The target was a PucR C-terminal helix-turn-helix domain-containing protein from Actinomycetes.

Target sequence: MSGIARSLARGPELLATLERYYAHDMHRRNTAAALNIHPRTLDYRLQRVRQLTDVDPGSARGVRILSAVVARASSGAWTT

Starting nanobody, numbered sequentially along the chain: EVQLVESGGGLVQAGGSLRLSCVASGITDISYTMAWYRQPPGNERDWVATIIGSDTYYADSVKGRFTVSRDNAKNTLYLQMNSLEPEDTATYYCWDLRTAIWGQGTLVTVSS

A model of the two together, with the target as the first chain:
Amino acid sequence: MSGIARSLARGPELLATLERYYAHDMHRRNTAAALNIHPRTLDYRLQRVRQLTDVDPGSARGVRILSAVVARASSGAWTT
Amino acid sequence: EVQLVESGGGLVQAGGSLRLSCVASGITDISYTMAWYRQPPGNERDWVATIIGSDTYYADSVKGRFTVSRDNAKNTLYLQMNSLEPEDTATYYCWDLRTAIWGQGTLVTVSS
Repeated sequence: MSGIARSLARGPELLATLERYYAHDMHRRNTAAALNIHPRTLDYRLQRVRQLTDVDPGSARGVRILSAVVARASSGAWTT
Repeated sequence: EVQLVESGGGLVQAGGSLRLSCVASGITDISYTMAWYRQPPGNERDWVATIIGSDTYYADSVKGRFTVSRDNAKNTLYLQMNSLEPEDTATYYCWDLRTAIWGQGTLVTVSS
């Protein structure tokens, strides 16, 4: 977990990309629209995630691992 | 409306220092994860530094010269830039994970 988080810290826009990807059920066009980017840019960012982490964001195992990382990177949202 | 406003840029001689600020408004707290990027003239936007909670991360090119920090009470992210080089000339952008928005940018010009 810390190693994957450290890798994604070098491209923090990828964390936002993953958050929207999973929030939109991994739908390519809906995710790209939510991020206000072209679908090809989304493809590039997802490939960068795989390159930096050795985890495929589209796989079942990738969903489990990467969604947990994204949740942790976002968990500083104000609670009090 | 969420806004990020960068400031503190300007013209500085090589070897000098600047502190950039990024003030977040329209939200109650700054995001747990925030970052600085920069875009040199005519080039792509490059990652500079990330802060996640209390952990900080830096691009190799700014190693030991730049320090990212924040003041949650003021909803402000800082970038302390020391030992500036002409290659650091760029528009510097603040970025927020929760909203995925960018600030407007602040120009830093380092002359020799």

Every structure and every effect on binding described here was predicted by computer, and none was measured.

The first mutant was T50M/L97F. In the binder's CDR2, Thr50 lay against target Ala9 and hydrogen-bonded to its backbone, while Leu97 in CDR3 rested on target Leu15, Ala16 and Ala73. The mutant was a poorer predicted binder, so the starting design remained the incumbent. Met50 touched target Ala5 and Ala9 without the hydrogen bond, and Phe97 additionally reached target Ser74. The binder shifted, and its framework Tyr37 traded hydrogen bonding with target Glu13 for a bond to the Ala9 backbone. Either larger side chain may have displaced it.

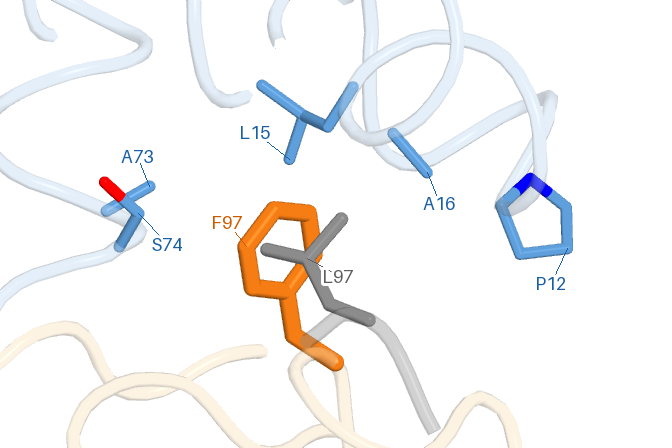
L97F, with the old side chain in gray, the new one in orange, and target Pro12, Leu15, Ala16, Ala73 and Ser74 in blue. In every panel, a dashed line is a polar contact in that particular model; the text goes by what most predictions agree on, which may be fewer bonds.

T33R/Y57S changed Thr33 in CDR1, which hydrogen-bonded to the backbone of target Ala73, and Tyr57 in CDR2, which leaned on target Arg6 and Ala9. The predicted effect was strongly negative. No reliable binding arrangement emerged, leaving no new contacts to interpret. Arginine may have been too long for its site, or serine too small to replace the ring.

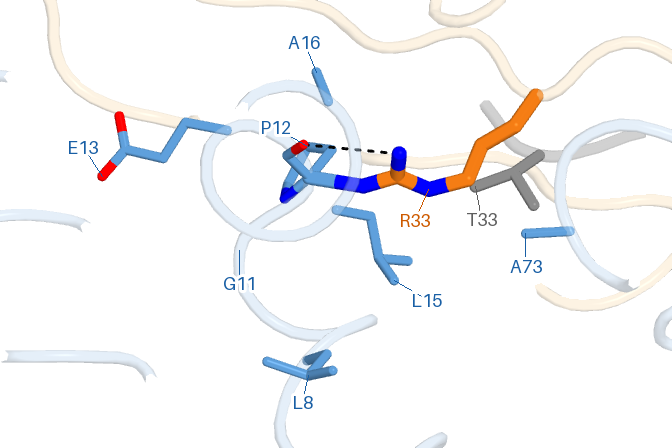
T33R among target residues including Leu8, Pro12, Leu15 and Ala73.

In A35K/R98K, lysine replaced both Ala35 of CDR1, which sat against target Pro12, and Arg98 of CDR3, which only grazed target Arg20. The modelled interface deteriorated severely, and the binder could not be placed with confidence. Since R98K kept its charge, the likelier cause was a long, charged side chain where a methyl group had met the proline.

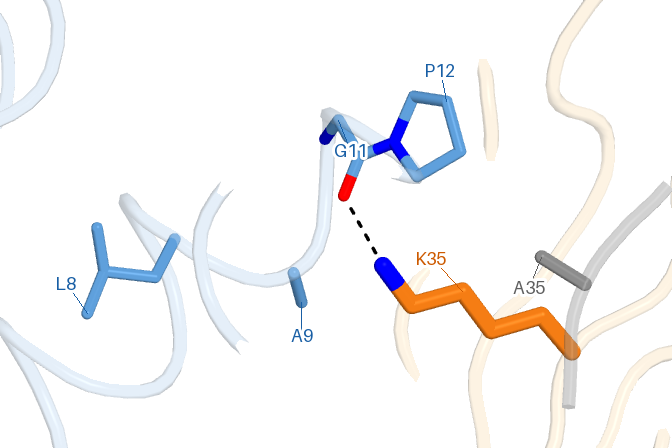
A35K beside target Leu8, Ala9, Gly11 and Pro12.

T50W altered only the binder threonine that touched and hydrogen-bonded to target Ala9. It was predicted to impair binding greatly, and gave no dependable complex. Here the loss belonged to position 50 alone. Tryptophan lacks the hydroxyl and probably needed more room than was available beside the target backbone.

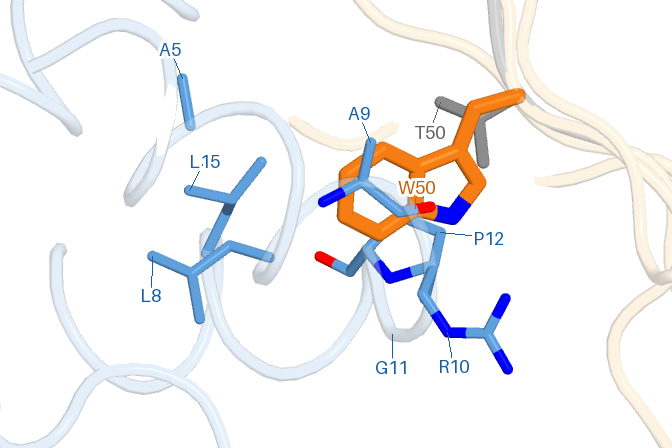
T50W overlaid on the incumbent's pose, near target Ala5, Leu8, Ala9 and Pro12.

T50F/T99E put phenylalanine at the same contact with target Ala9 and an acid at CDR3 Thr99, which brushed target Arg20. This was a far poorer predicted binder, with no settled position on the target. Glutamate could in principle pair with arginine, but any such attraction apparently failed to offset an aromatic ring at position 50.

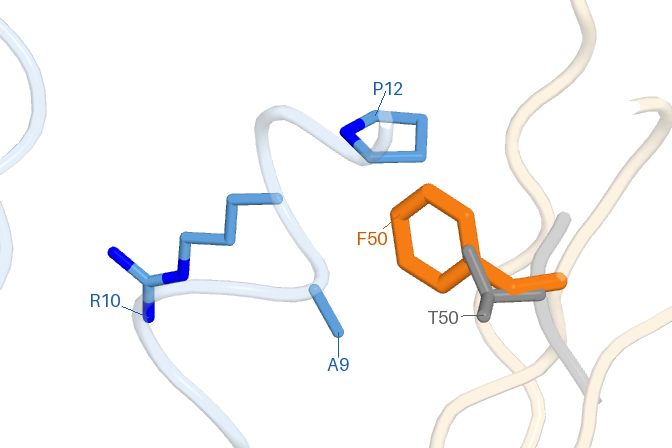
T50F with target Ala9, Arg10 and Pro12.

Next came Y32T/T50K. The binder's Tyr32, in CDR1, lay across target Ala73 and Gly76, while Thr50 supplied the bond to target Ala9. The modelled interface deteriorated sharply, leaving the docking uncertain. Losing the ring, losing the hydroxyl at position 50 and burying a lysine were all plausible causes.

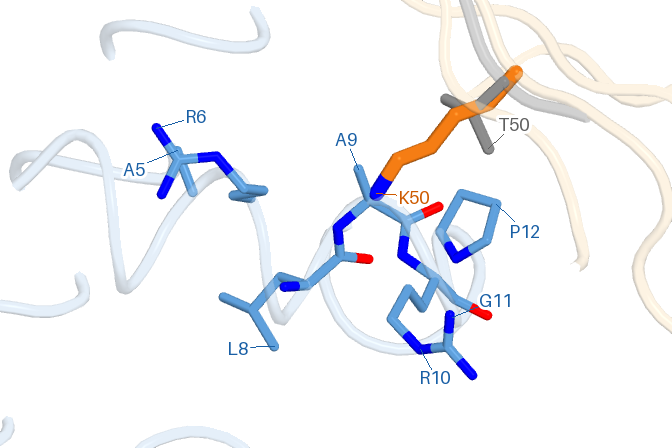
T50K overlaid on the incumbent's pose, near target Ala5, Arg6, Ala9 and Arg10.

A35Q gave a longer, neutral side chain to the binder alanine facing target Pro12. The predicted effect was large and negative, and no trustworthy pose remained. With glutamine faring as badly as the earlier lysine-containing mutant, size or polarity seemed a better explanation than charge alone.

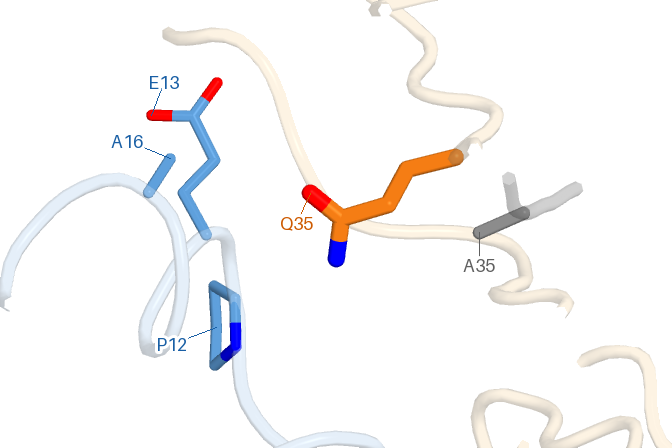
A35Q facing target Pro12, Glu13 and Ala16.

T33F/T99D replaced the binder threonine bonded to the backbone of target Ala73 and the one at the fringe of target Arg20. The pair was predicted to impair binding severely, and the geometry of the complex was unresolved. Phenylalanine shares bulk with the arginine tried earlier, which suggested limited space at position 33, although neither was tested alone.

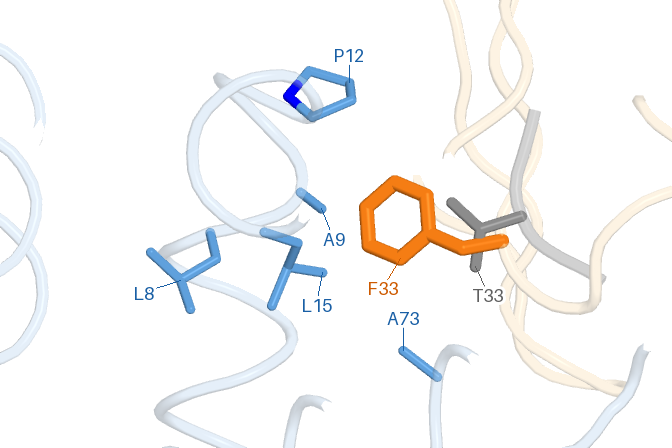
T33F with target Leu8, Ala9, Pro12, Leu15 and Ala73.

Y32L/T50Q exchanged the binder's ring over target Ala73 and Gly76 for leucine, and its threonine at target Ala9 for glutamine. The result was a much poorer predicted binder that lacked a credible pose. Glutamine can form hydrogen bonds, but its polar group may have reached too far to stand in for the threonine hydroxyl. The leucine's share was unknown.

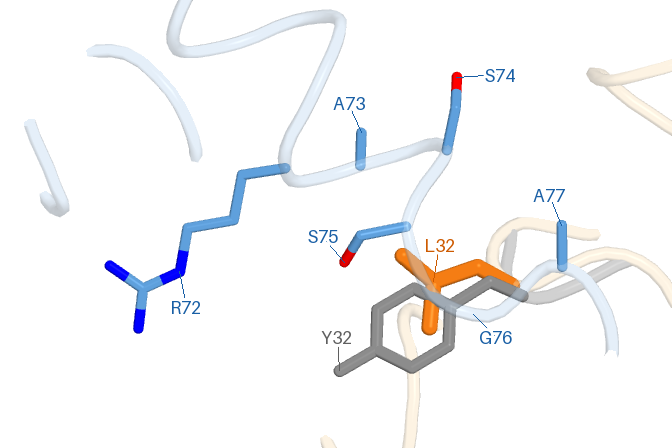
Y32L overlaid on the incumbent's pose, alongside target Arg72 through Ala77.

D29F/T50A changed Asp29 in CDR1, which rested against target Trp78, and trimmed Thr50 at target Ala9 to alanine. The modelled interface deteriorated greatly, and no new contacts could be assigned. Alanine could hardly have caused crowding, so the missing hydroxyl or the added phenylalanine was the more likely problem.

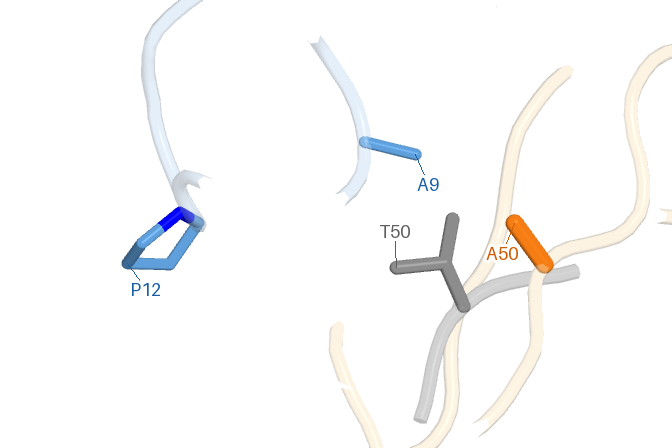
T50A next to target Ala9 and Pro12.

Y57D/W95L removed two aromatic side chains from the binder: Tyr57, on target Arg6 and Ala9, and CDR3 Trp95, which covered target Pro12, Glu13 and Ala16. The predicted effect was negative. Of those target partners, Asp57 kept only Arg6 and Leu95 only Pro12. The binder moved, and its Tyr37 lost hydrogen bonding to target Glu13. Fresh contacts elsewhere apparently did not make up for the reduced coverage of the helical surface.

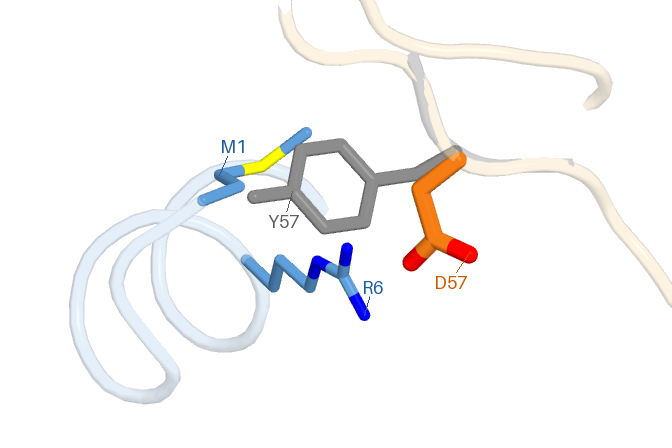
Y57D near target Met1 and Arg6, with the old binder overlaid on the new pose.

T50V/T99N revisited the binder threonines at target Ala9 and near target Arg20. It was predicted to impair binding heavily, with no convincing placement of the nanobody. Valine has nearly the shape of threonine, with a methyl in place of the hydroxyl, so the result pointed to the hydrogen bond at position 50, though Asn99 could have contributed.

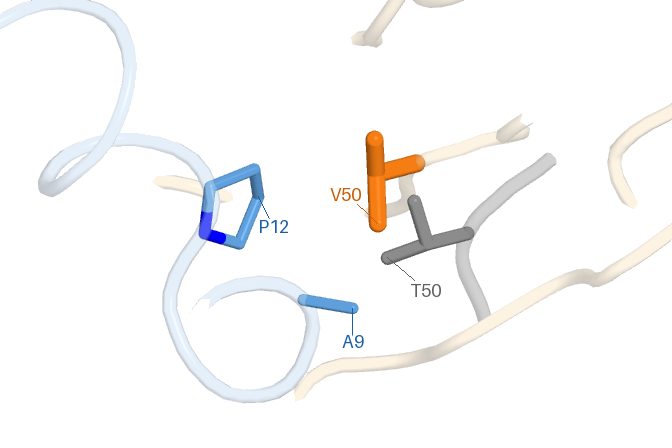
T50V against target Ala9 and Pro12.

Y32N/Y57V, still made on the starting design, replaced the tyrosine over target Ala73 and Gly76 and the tyrosine on target Arg6 and Ala9. The modelled interface improved greatly, and this mutant became the incumbent. Asn32 hydrogen-bonded to the backbone of target Arg72 and paired its own backbone with that of target Ser75, while Val57 settled against target Ala9 and Arg10. Binder Ile30 and Thr33 gained backbone-to-backbone bonds with target Ala77 and Ala73, respectively, although Tyr37 lost its bond to the target Glu13 backbone. The smaller side chains may have let CDR1 lie closer along the target chain, but neither substitution could be credited separately.

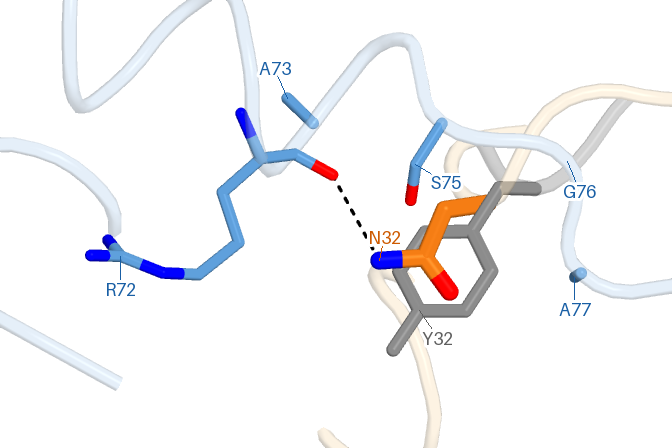
Y32N with target Arg72, Ala73, Ser75, Gly76 and Ala77.

On this new background, I30N/D55I changed Ile30 in CDR1, which touched target Trp78 besides bonding to Ala77, and Asp55 in CDR2, which met target Met1. It was a poorer predicted binder and was not kept. Asn30 merely skimmed target Ser75 and Gly76, Ile55 scarcely reached target Ser2 and Arg6, and binder Ile52 came away from target Met1. The grip seemed to have loosened at both ends of the target chain.

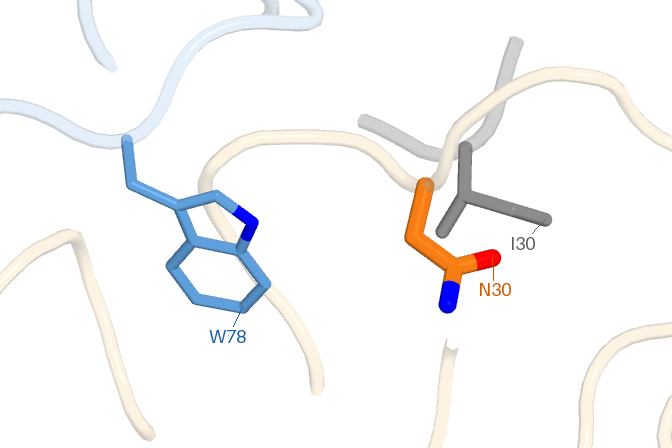
I30N and target Trp78.

A100L enlarged a CDR3 alanine that had no consistent contact with the target. The predicted effect was positive, and the substitution joined Y32N/Y57V in the incumbent. Leu100 reached target Arg20 and Leu35, although binder Leu97 lost touch with target Ala73. The gain probably came from covering unused surface, since the aliphatic stem of an arginine can offer nonpolar packing much as a leucine does.

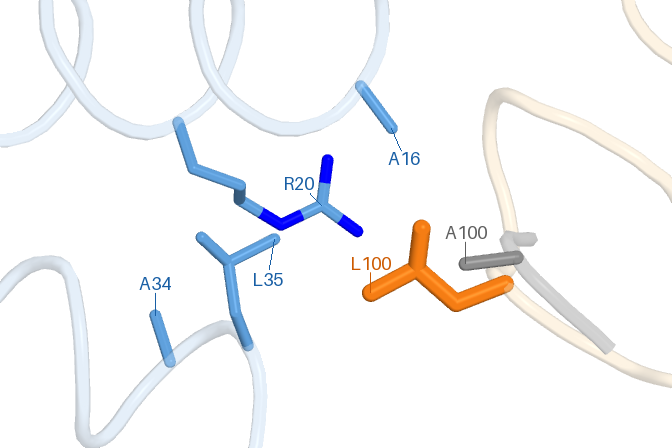
A100L with target Ala16, Arg20, Ala34 and Leu35.

T99S removed a methyl group from the neighbouring binder threonine, whose contact with target Arg20 was marginal. Predicted binding was essentially unchanged, and the incumbent kept Thr99. Ser99 had no lasting partner on the target, consistent with a position that contributed little.

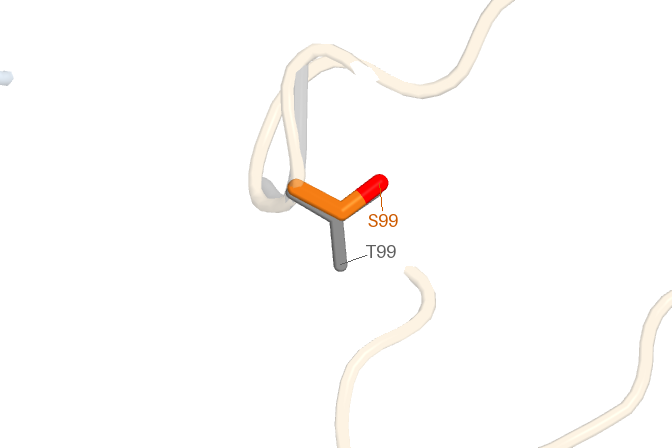
T99S, with no target residue near enough to be shown.

T33G/Y58E stripped the side chain from binder Thr33, which bonded to target Ala73 through both hydroxyl and backbone, and replaced CDR2 Tyr58, whose backbone bonded to target Arg10. The pair was predicted to improve binding and was carried forward. Gly33 and Glu58 preserved the bonds made by the backbone, while binder Ile52 gained a bond from its backbone to target Arg72 and packing against target Arg72 and Ala73. Glycine may have made room for this approach, and glutamate may have suited the nearby positive charge, but their contributions were not separated.

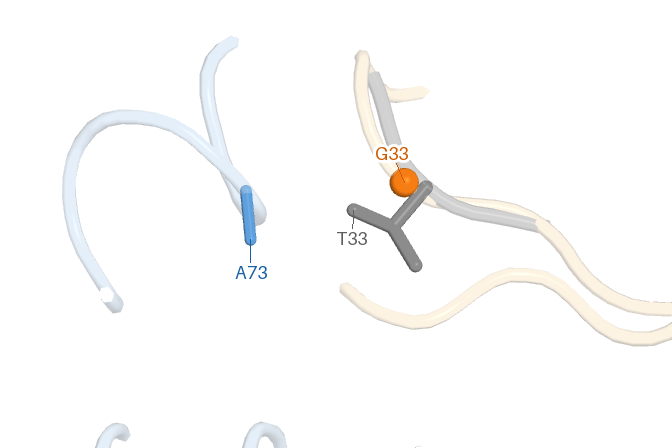
T33G beside target Ala73.

V57M lengthened the binder side chain that lay on target Ala9 and Arg10. This mutant was a far poorer predicted binder, and the incumbent stood. Met57 retained those partners and added target Arg6, yet binder Ile52 lost its hold on target Arg72, and framework Arg70 parted from target Trp78. The longer side chain probably disturbed the binder's seating, so that a local gain cost contacts farther away.

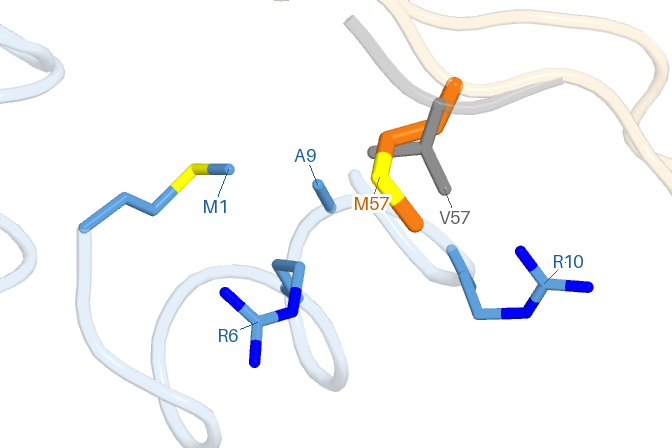
V57M with target Met1, Arg6, Ala9 and Arg10.

The best design overall carried Y32N/T33G/Y57V/Y58E/A100L. It was a far better predicted binder than the starting nanobody, and its interface was modelled with confidence.

Final sequence: EVQLVESGGGLVQAGGSLRLSCVASGITDISNGMAWYRQPPGNERDWVATIIGSDTVEADSVKGRFTVSRDNAKNTLYLQMNSLEPEDTATYYCWDLRTLIWGQGTLVTVSS

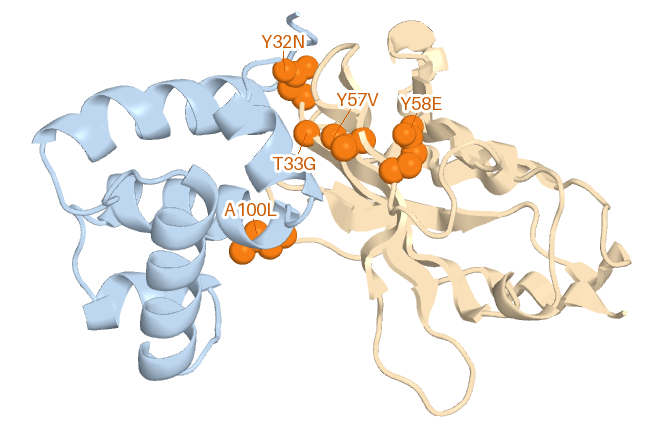
The whole final complex, with the target in pale blue, the binder in pale orange and the side chains that differ from the start as orange spheres.

The predictions favored a binder that fitted closely around target Ala9, Pro12 and Glu13. On the binder side, this meant a small Ala35, a Thr50 whose hydroxyl could reach the target backbone, and aromatic packing from Tyr37, Trp47 and Trp95. Every mutant that replaced Ala35 or Thr50 lost ground, although only A35Q and T50W were tested alone. In CDR3, the favored side chains were leucines, with Leu97 covering target Leu15, Ala16, Ala73 and Ser74 in the final model and Leu100 resting on target Arg20.

Along target Arg72 to Ser75, the predictions favored hydrogen bonds to the backbone, supplied by binder Asn32, Gly33 and Arg98, with Ile52 packed alongside. A compact valine suited binder position 57, and acidic residues complemented the target's arginines, binder Asp55 forming a salt bridge with Arg72 and binder Asp60 with Arg10. The changes to avoid were longer side chains at binder position 35, replacement of Thr50 and methionine at 57, and, on the weaker evidence of paired substitutions, bulk at 33 and loss of Ile30, Asp55 or Trp95. Added bulk improved predicted binding only at position 100, where the original side chain had fallen short of the target.